The binder, an antibody Fv, covers an acidic stretch of strand and loop on a bacterial cytosolic protein, together with the neighboring short helices and loops. Structures and binding outcomes here are all predictions, with no affinity measurements behind them.

Target: MKPTKVILKDASYLHSKTSITFILKDVVIEEDNKIYYFDTSATFEDQEVKFEFALFDSDMDNLKHMDCDNPVTEIYFIEPDLHFTIIDFNQELLCIYIDFDSGLRHSNMATESGISLRINVAKSDFTKFINELASLH

Starting design: VH: EVQLVESGAEVKKPGSSVKVSCKASGGTLDRNAFSWVRQAPGQGLEWMGGINPKYGTTNYAQKFQGRVTITADRSTSTVYMELSGLRSEDTAVYYCARIPPGKYYDVFILWGRGTLVTVSS VL: QSVLTQPPSASGTPGQRVTISCSGSSSNIGGNDVYWYQQLPGTAPKLLIYRNSFRMSGVPDRFSGSKSGTSASLAISGLRSEDEADYYCATYDDSLDANVFGGGTKLTVL

Folding the sequences together gives this model.
């Protein structure tokens, strides 16, 4: 059985070498909640940042029903590790900031500051990414 | 399936202490923080404090400072809450709750079934 | 008394819409996300709404949460008898450095 892996690549990946990869590592059931733990690798050229984060089945359900009608859309999850800011100002592409909290894994305190991976993606590729992530549920 | 399994009901005399346990059955403490929340009969919910077992950090509500101690034993996946100097007003159901590590422990995702502590003479 | 103020009770008939308010301050709701819990009689609380407006999986879409300024609101449309429960808002308070709950609202379905 191959590991479940979800990848989002920058629209100019061949030049930018920018991507984020989510590798599913564990699934935990807590009453009515299903929690998916990922090892995540954010890559920018030859740089790499790794972290663990969790998505709940509730997060996946909300992603499926997400509406990006506004020029800026913010996506929050139950756990504060990760946050998406989605900017829709180009008819073909979305600009997405994928934010990783700097304090959570070092000090048990979310800071709402950290590293952001900025990635430009075709709207169809982002929809495919979200559907792949949500379909793990 | 991960469940929070709390210790059984207790009857205590005023002035004594109680130590309630909360075991994360089927899971580990490494990915989570935990809180204790109490509810007196017919009353609302009251946050007492929390712990992140991985880092050993604690935060207590000001009302309980000096009376409450929250600890964790990672080897047994168990969190403890000890409340000293018990009074009749401390009669309540004591819940443990799992929270994500995060900004100031503000979401309670999984709850134990609660432990009734009765303080009477 | 809680720093988050909820009406102590609310009521409605089946099919109606009921709104439960939660009033706070700039040190809590004004700067922090709001969560809503349902507590059925004799049971532990259960998370319904996280981060102001997102429903937990399995929560019917007739439950909705919102936040404006220093206040939050839980709305229940198409009211049903099984919605009869206590409802609590909760958030973090920066001044107290603590989690705080509203006083709770007992919802009765007539």
């Amino acid at each position: 059985m191959k590991p479940t892996k979800v990848i989002l690549k920058d629209a100019s990946y061949l030049h930018s070498k920018t991507s984020i990869t989510f590798i599913l590592k564990d699934v935990v059931i807590e009453e009515d909640n299903k929690i998916y733990y990922f090892d995540t690798s954010a890559t920018f050229e030859d740089q790499e940042v790794k972290f663990e984060f969790a998505l709940f089945d509730s997060d996946m359900d909300n992603l499926k029903h997400m509406d990006c009608d506004n020029p800026v859309t913010e996506i929050y999850f139950i756990e504060p590790d990760l946050h998406f800011t989605i900017i829709d100002f180009n008819q073909e592409l979305l600009c997405i900031y994928i934010d990783f909290d700097s304090g959570l894994r070092h000090s048990n305190m979310a800071t709402e500051s950290g590293i952001s991976l900025r990635i430009n993606v075709a709207k169809s590729d982002f929809t495919k990414f979200i559907n792949e992530l949500a379909s793990l549920h | 399936e991960v469940q929070l399994v709390e210790s059984g009901a207790e009857v205590k005399k005023p002035g004594s202490s109680v130590k309630v346990s909360c075991k994360a059955s089927g899971g580990t403490l490494d990915r989570n923080a935990f809180s204790w929340v109490r509810q007196a009969p017919g009353q609302g919910l009251e946050w007492m404090g929390g712990i992140n077992p991985k880092y050993g950090t604690t935060n207590y509500a000001q009302k309980f400072q000096g009376r409450v101690t929250i600890t964790a034993d990672r080897s047994t996946s168990t969190v403890y809450m000890e409340l000293s100097g018990l009074r009749s007003e401390d009669t309540a159901v004591y819940y443990c709750a799992r929270i994500p590590p995060g900004k100031y422990y503000d979401v309670f995702i999984l709850w134990g079934r609660g432990t009734l502590v009765t303080v009477s003479s | 008394q809680s720093v988050l103020t909820q009406p102590p009770s609310a009521s409605g008939t089946p099919g109606q819409r009921v709104t439960i308010s939660c009033s706070g301050s700039s040190s809590n709701i004004g700067g922090n996300d709001v969560y809503w819990y349902q507590q059925l009689p004799g049971t532990a609380p259960k998370l319904l709404i996280y981060r102001n407006s997102f429903r937990m999986s399995g929560v019917p879409d007739r439950f909705s949460g919102s936040k404006s300024g220093t206040s939050a609101s839980l709305a229940i449309s198409g009211l049903r008898s099984e919605d009869e429960a206590d409802y609590y808002c909760a958030t973090y308070d920066d001044s107290l450095d603590a989690n705080v709950f509203g006083g709770g609202t007992k919802l009765t379905v007539l």

Binder residues are marked HC (heavy chain) or LC (light chain), and unmarked residues are the target's. Numbering is sequential along each chain. Each candidate is made from and compared with the current lead, initially the starting design.

## Candidate 1

HC R31S replaces a CDR-H1 arginine that forms salt bridges with Asp26 and Glu52, and HC K103R a CDR-H3 lysine that grazes Pro80. Predicted binding is much weaker. No reliable complex emerges. The lost charge pairing is a plausible cause, though neither replacement is tested alone.

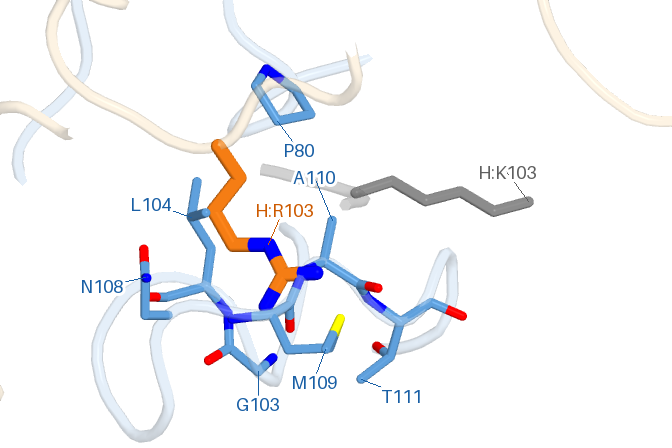
HC K103R near Pro80, Leu104 and Ala110, with the old side chain gray, the new one orange and target residues blue. Only one of the repeated predictions is pictured each time, with dashes for its possible hydrogen bonds; a bond that most other predictions lack is treated as absent in the text.

## Candidate 2

HC N52I replaces a CDR-H2 asparagine hydrogen-bonded to Asn108, while HC K103G removes the lysine near Pro80. The pair is predicted to impair binding. HC Ile52 still touches Asn108, and the HC Gly103 backbone bonds to it, perhaps too little to make up for the lost amide.

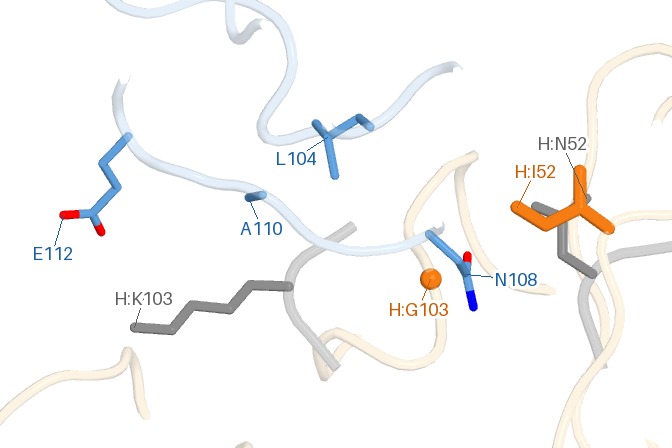
HC N52I and K103G with Leu104, Asn108 and Ala110.

## Candidate 3

HC L110R changes a CDR-H3 leucine lying against Glu30 and Glu31, and LC F54H a CDR-L2 ring resting on Asn62. The calculation strongly disfavors this candidate. Its placement is uncertain. Despite the nearby acids, the leucine's site may need a compact nonpolar side chain.

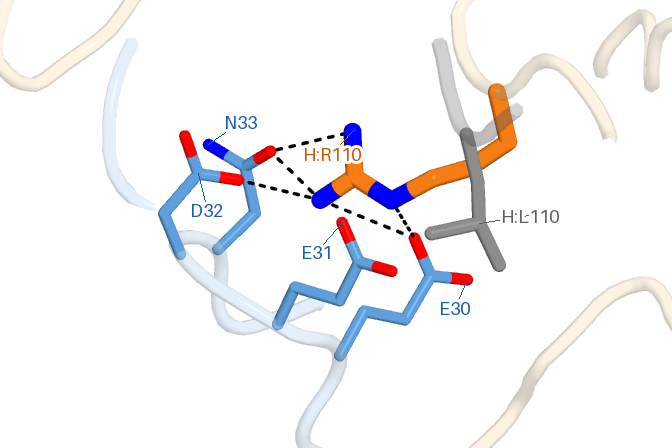
HC L110R beside Glu30, Glu31 and Asp32.

## Candidate 4

HC Y55F removes the hydroxyl from a ring touching Asn108. LC R55Y replaces an arginine that skims Ser58 and Asn62. Together they are predicted to be neutral, and the current lead stays. HC Phe55 contacts His106 and Asn108, while LC Tyr55 remains peripheral, suggesting that both the hydroxyl and the charge are dispensable.

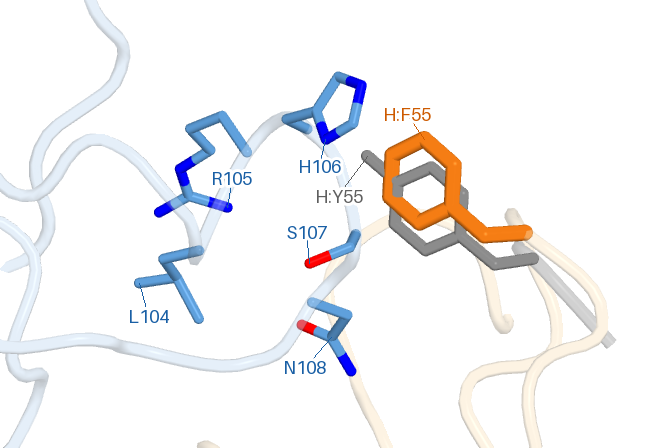
HC Y55F beside His106, Ser107 and Asn108.

## Candidate 5

LC Y50E replaces a framework tyrosine that lies against Ile78 and hydrogen-bonds to Asp59 and Asn62. LC R55P changes the arginine at the edge of Ser58 and Asn62. The pair is predicted to be highly deleterious. The binder finds no dependable position. Glutamate could repel Asp59, and proline could distort CDR-L2.

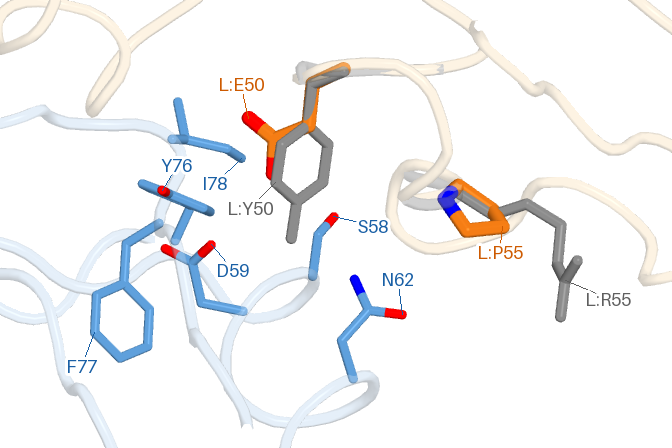
LC Y50E and R55P with Ser58, Asp59, Asn62 and Ile78.

## Candidate 6

HC R31E reverses the charge facing Asp26 and Glu52, and HC Y55F alters the ring on Asn108. LC Y50F removes the hydroxyl serving Asp59 and Asn62, while LC S57D replaces a serine bonded to Ser58 and Asp61. Predicted binding is far weaker. The complex is poorly defined, plausibly because the added carboxylates face acidic patches.

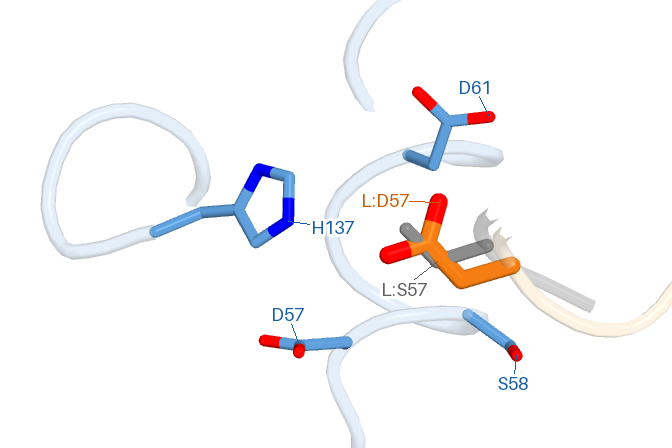
LC S57D near Asp57, Ser58 and Asp61.

## Candidate 7

HC N32Y and HC K103N replace residues that only brush Tyr37 and Pro80, respectively. The calculation disfavors them. HC Tyr32 hydrogen-bonds to Tyr37, and HC Asn103 has no lasting contact. HC Arg31 loses its Asp26 bridge and HC Arg98 fits less closely against Glu30, so the rigid ring may disturb its neighbors.

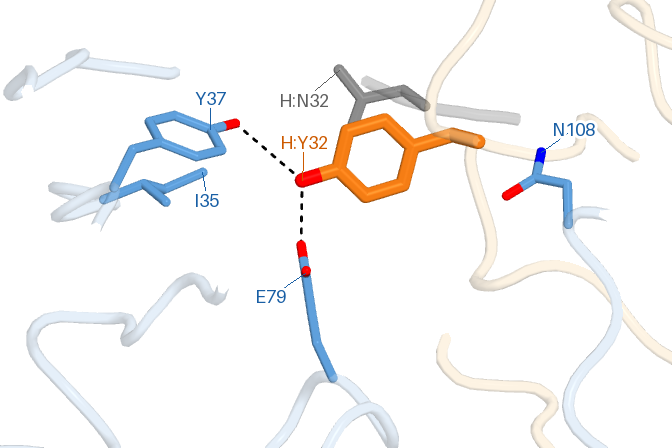
HC N32Y with Ile35, Tyr37 and Glu79.

## Candidate 8

HC R98W replaces the CDR-H3 arginine paired with Glu30, and HC K103I the lysine grazing Pro80. This is predicted to impair binding severely. No trustworthy arrangement results. Tryptophan cannot form the salt bridge, a likely contributor.

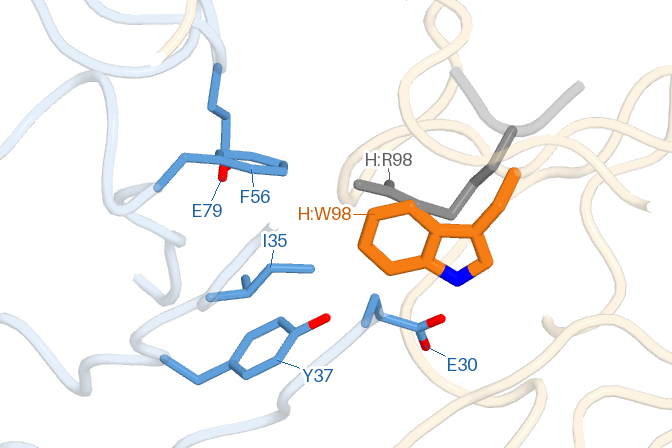
HC R98W among Glu30, Tyr37, Phe56 and Glu79.

## Candidate 9

HC R31V removes the partner of Asp26 and Glu52, and HC N52Y the amide bonded to Asn108. HC L110K and LC F54T replace residues against Glu30/Glu31 and Asn62, respectively. The set is heavily disfavored by the calculation. With docking unresolved and several contacts altered, no single cause stands out.

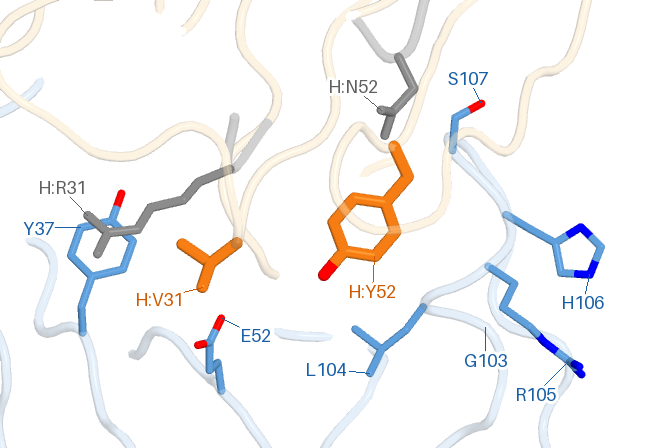
HC R31V and N52Y with Tyr37, Glu52 and Arg105.

## Candidate 10

HC R31K shortens the basic residue facing Asp26 and Glu52. HC N52L and HC Y55S change neighbors of Asn108, and HC K103F changes the lysine near Pro80. Predicted binding falls sharply. No convincing complex forms. Keeping a positive charge at HC 31 seems insufficient amid these other changes.

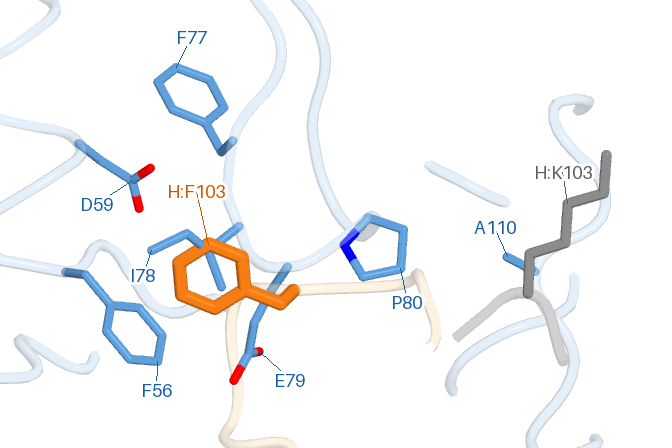
HC K103F near Ile78, Glu79, Pro80 and Ala110.

## Candidate 11

HC N32R and HC K103S replace the faint contacts with Tyr37 and Pro80. HC T57I and LC Y92W change residues with no consistent target contact. The combination is predicted to be beneficial and becomes the current lead.

HC Arg32 forms a salt bridge with Glu30, although HC Arg98 again sits less closely there. HC Ile57 meets Asn108, HC Ser103 skims it, and LC Trp92 stays off the target. Backbone hydrogen bonds appear from HC Val2 to Glu31 and from HC Gly102 to Ala110. The added charge pair is an attractive explanation, but its share cannot be separated.

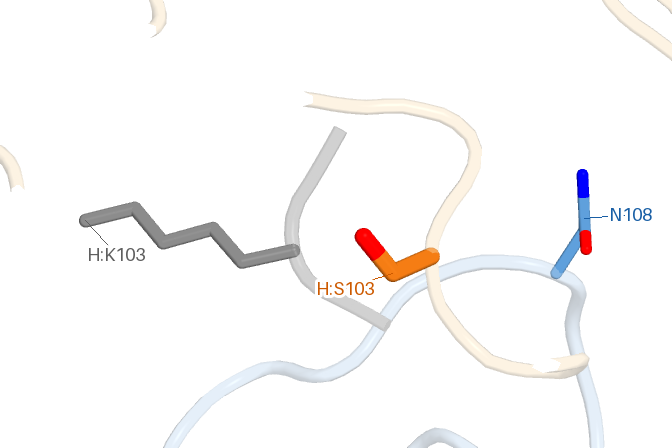
HC K103S beside Asn108.

## Candidate 12

HC Y105H replaces a ring that grazes Ala110, and LC F54Y adds a hydroxyl to the ring on Asn62. Predicted binding is stronger, and both carry forward into the current lead. LC Tyr54 rests on Asn62 and Tyr76 and hydrogen-bonds to the Tyr76 backbone, while HC His105 only brushes Glu112. The new bond may secure this edge, though the replacements are only tested together.

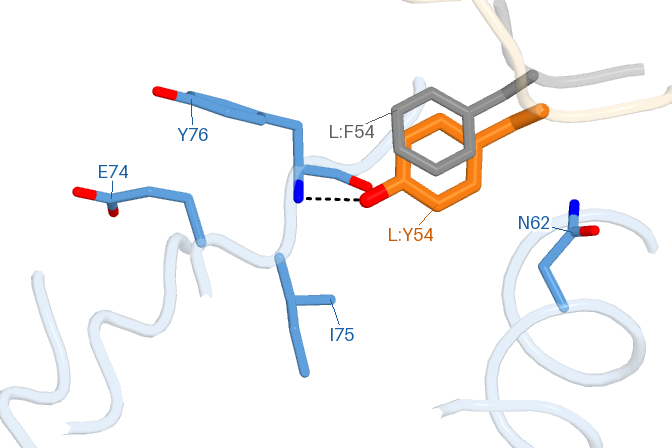
LC F54Y with Asn62, Ile75 and Tyr76.

## Candidate 13

LC R51V replaces an arginine that lies along Tyr76 and bonds to the Phe77 backbone. LC Y54V replaces the tyrosine spanning Asn62 and Tyr76. The pair is predicted to be strongly deleterious. The valines hardly reach the target, and LC Tyr50 loses its bond to Asn62. This patch appears to need longer side chains that can donate hydrogen bonds.

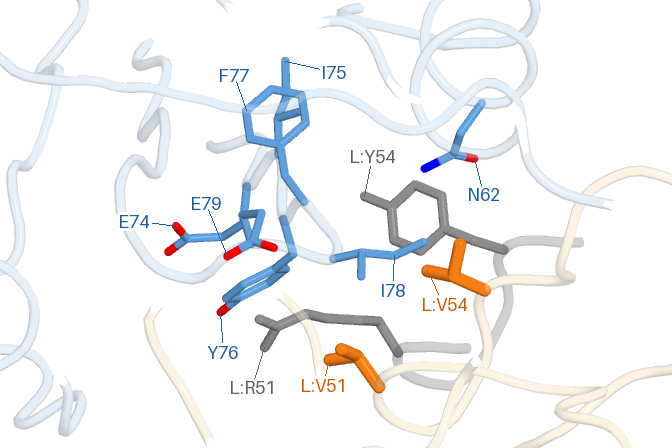
LC R51V and Y54V with Asn62, Tyr76 and Phe77.

## Candidate 14

HC K54P replaces a lysine now touching Asn108, and HC Y55Q a tyrosine that no longer makes steady contact. Predicted binding is essentially unchanged, so neither is kept. HC Pro54 preserves the Asn108 contact and HC Gln55 bonds to the Ser107 backbone, while LC Tyr50 loses contact with Ser58. This tip of CDR-H2 seems tolerant.

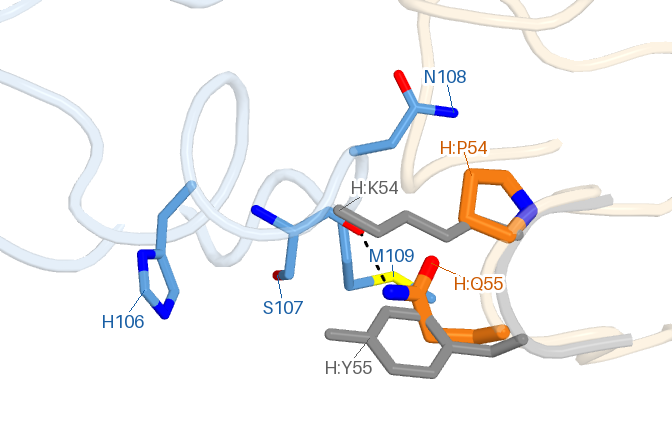
HC K54P and Y55Q near Ser107 and Asn108.

## Candidate 15

HC Y55I changes that same unengaged tyrosine. LC Y50P removes a ring that contacts Ser58, Phe77 and Ile78 and bonds to Asp59 and Asn62. The calculation disfavors this by a wide margin. The binding mode is unresolved. Given the tolerance seen at HC 55, losing LC Tyr50 is the likelier cause.

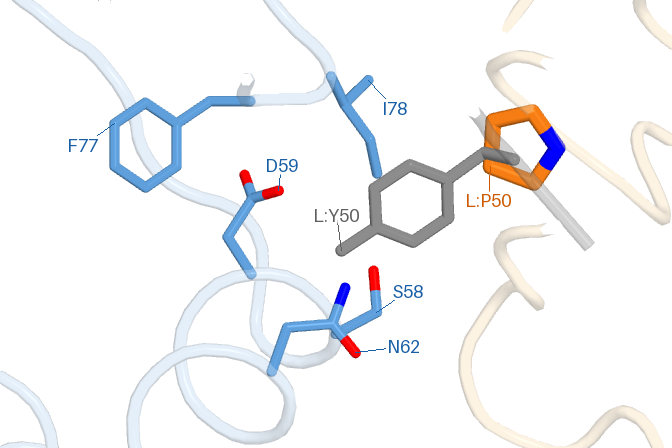
LC Y50P with Asp59, Asn62, Phe77 and Ile78.

## Candidate 16

HC R98L replaces an arginine now bridging Glu30 and Glu79, and LC M56L a methionine against Ser58 and Ile78. These are predicted to impair binding greatly. Both leucines make only glancing contact. Uncompensated acids and a looser fit at Ile78 could each contribute.

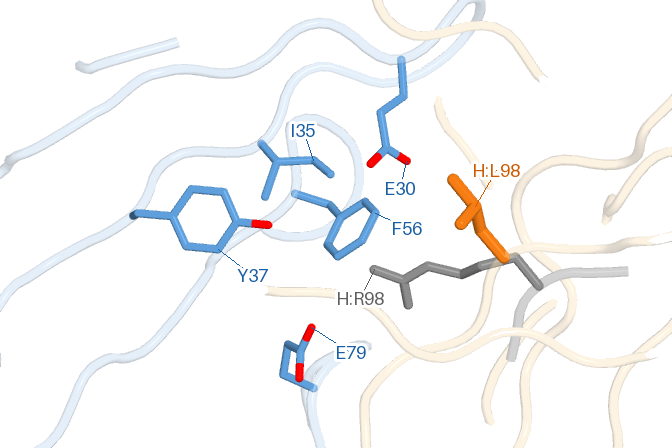
HC R98L among Glu30, Phe56 and Glu79.

## What the predictions favor

Candidate 12 is the best design, carrying HC N32R, T57I, K103S and Y105H with LC F54Y and Y92W. Its predicted binding is much stronger than that of the starting design, and its modelled interface is moderately confident.

Final design: VH: EVQLVESGAEVKKPGSSVKVSCKASGGTLDRRAFSWVRQAPGQGLEWMGGINPKYGITNYAQKFQGRVTITADRSTSTVYMELSGLRSEDTAVYYCARIPPGSYHDVFILWGRGTLVTVSS VL: QSVLTQPPSASGTPGQRVTISCSGSSSNIGGNDVYWYQQLPGTAPKLLIYRNSYRMSGVPDRFSGSKSGTSASLAISGLRSEDEADYYCATWDDSLDANVFGGGTKLTVL

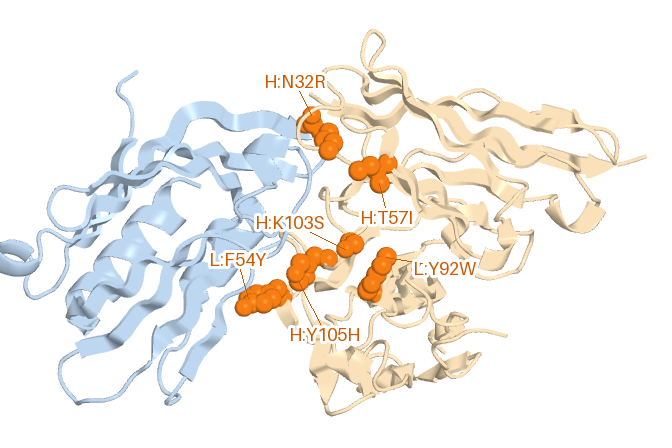
The final complex, with the target pale blue, the binder pale orange and the changed side chains as orange spheres.

The predictions favor arginines facing the target's acids: HC Arg31 at Glu52, HC Arg32 at Glu30, and HC Arg98 between Glu30 and Glu79. Around Asn62 and the Tyr76 to Ile78 loop, they favor large hydrogen-bond donors, namely LC Tyr50, Arg51 and Tyr54. Asn108 appears to suit the amide of HC Asn52.

Nonpolar contact comes from HC Pro101 at Leu104, HC Leu110 at Glu30 and Glu31, and HC Ile109 and LC Met56 at Ile78. HC 54 and 55 seem to allow some variation.

The calculation argues against placing carboxylates near the target's acids, shortening the light-chain donors, removing the paired arginines or putting a charge at HC 110. Since every candidate combines replacements, these preferences for individual positions remain inferences.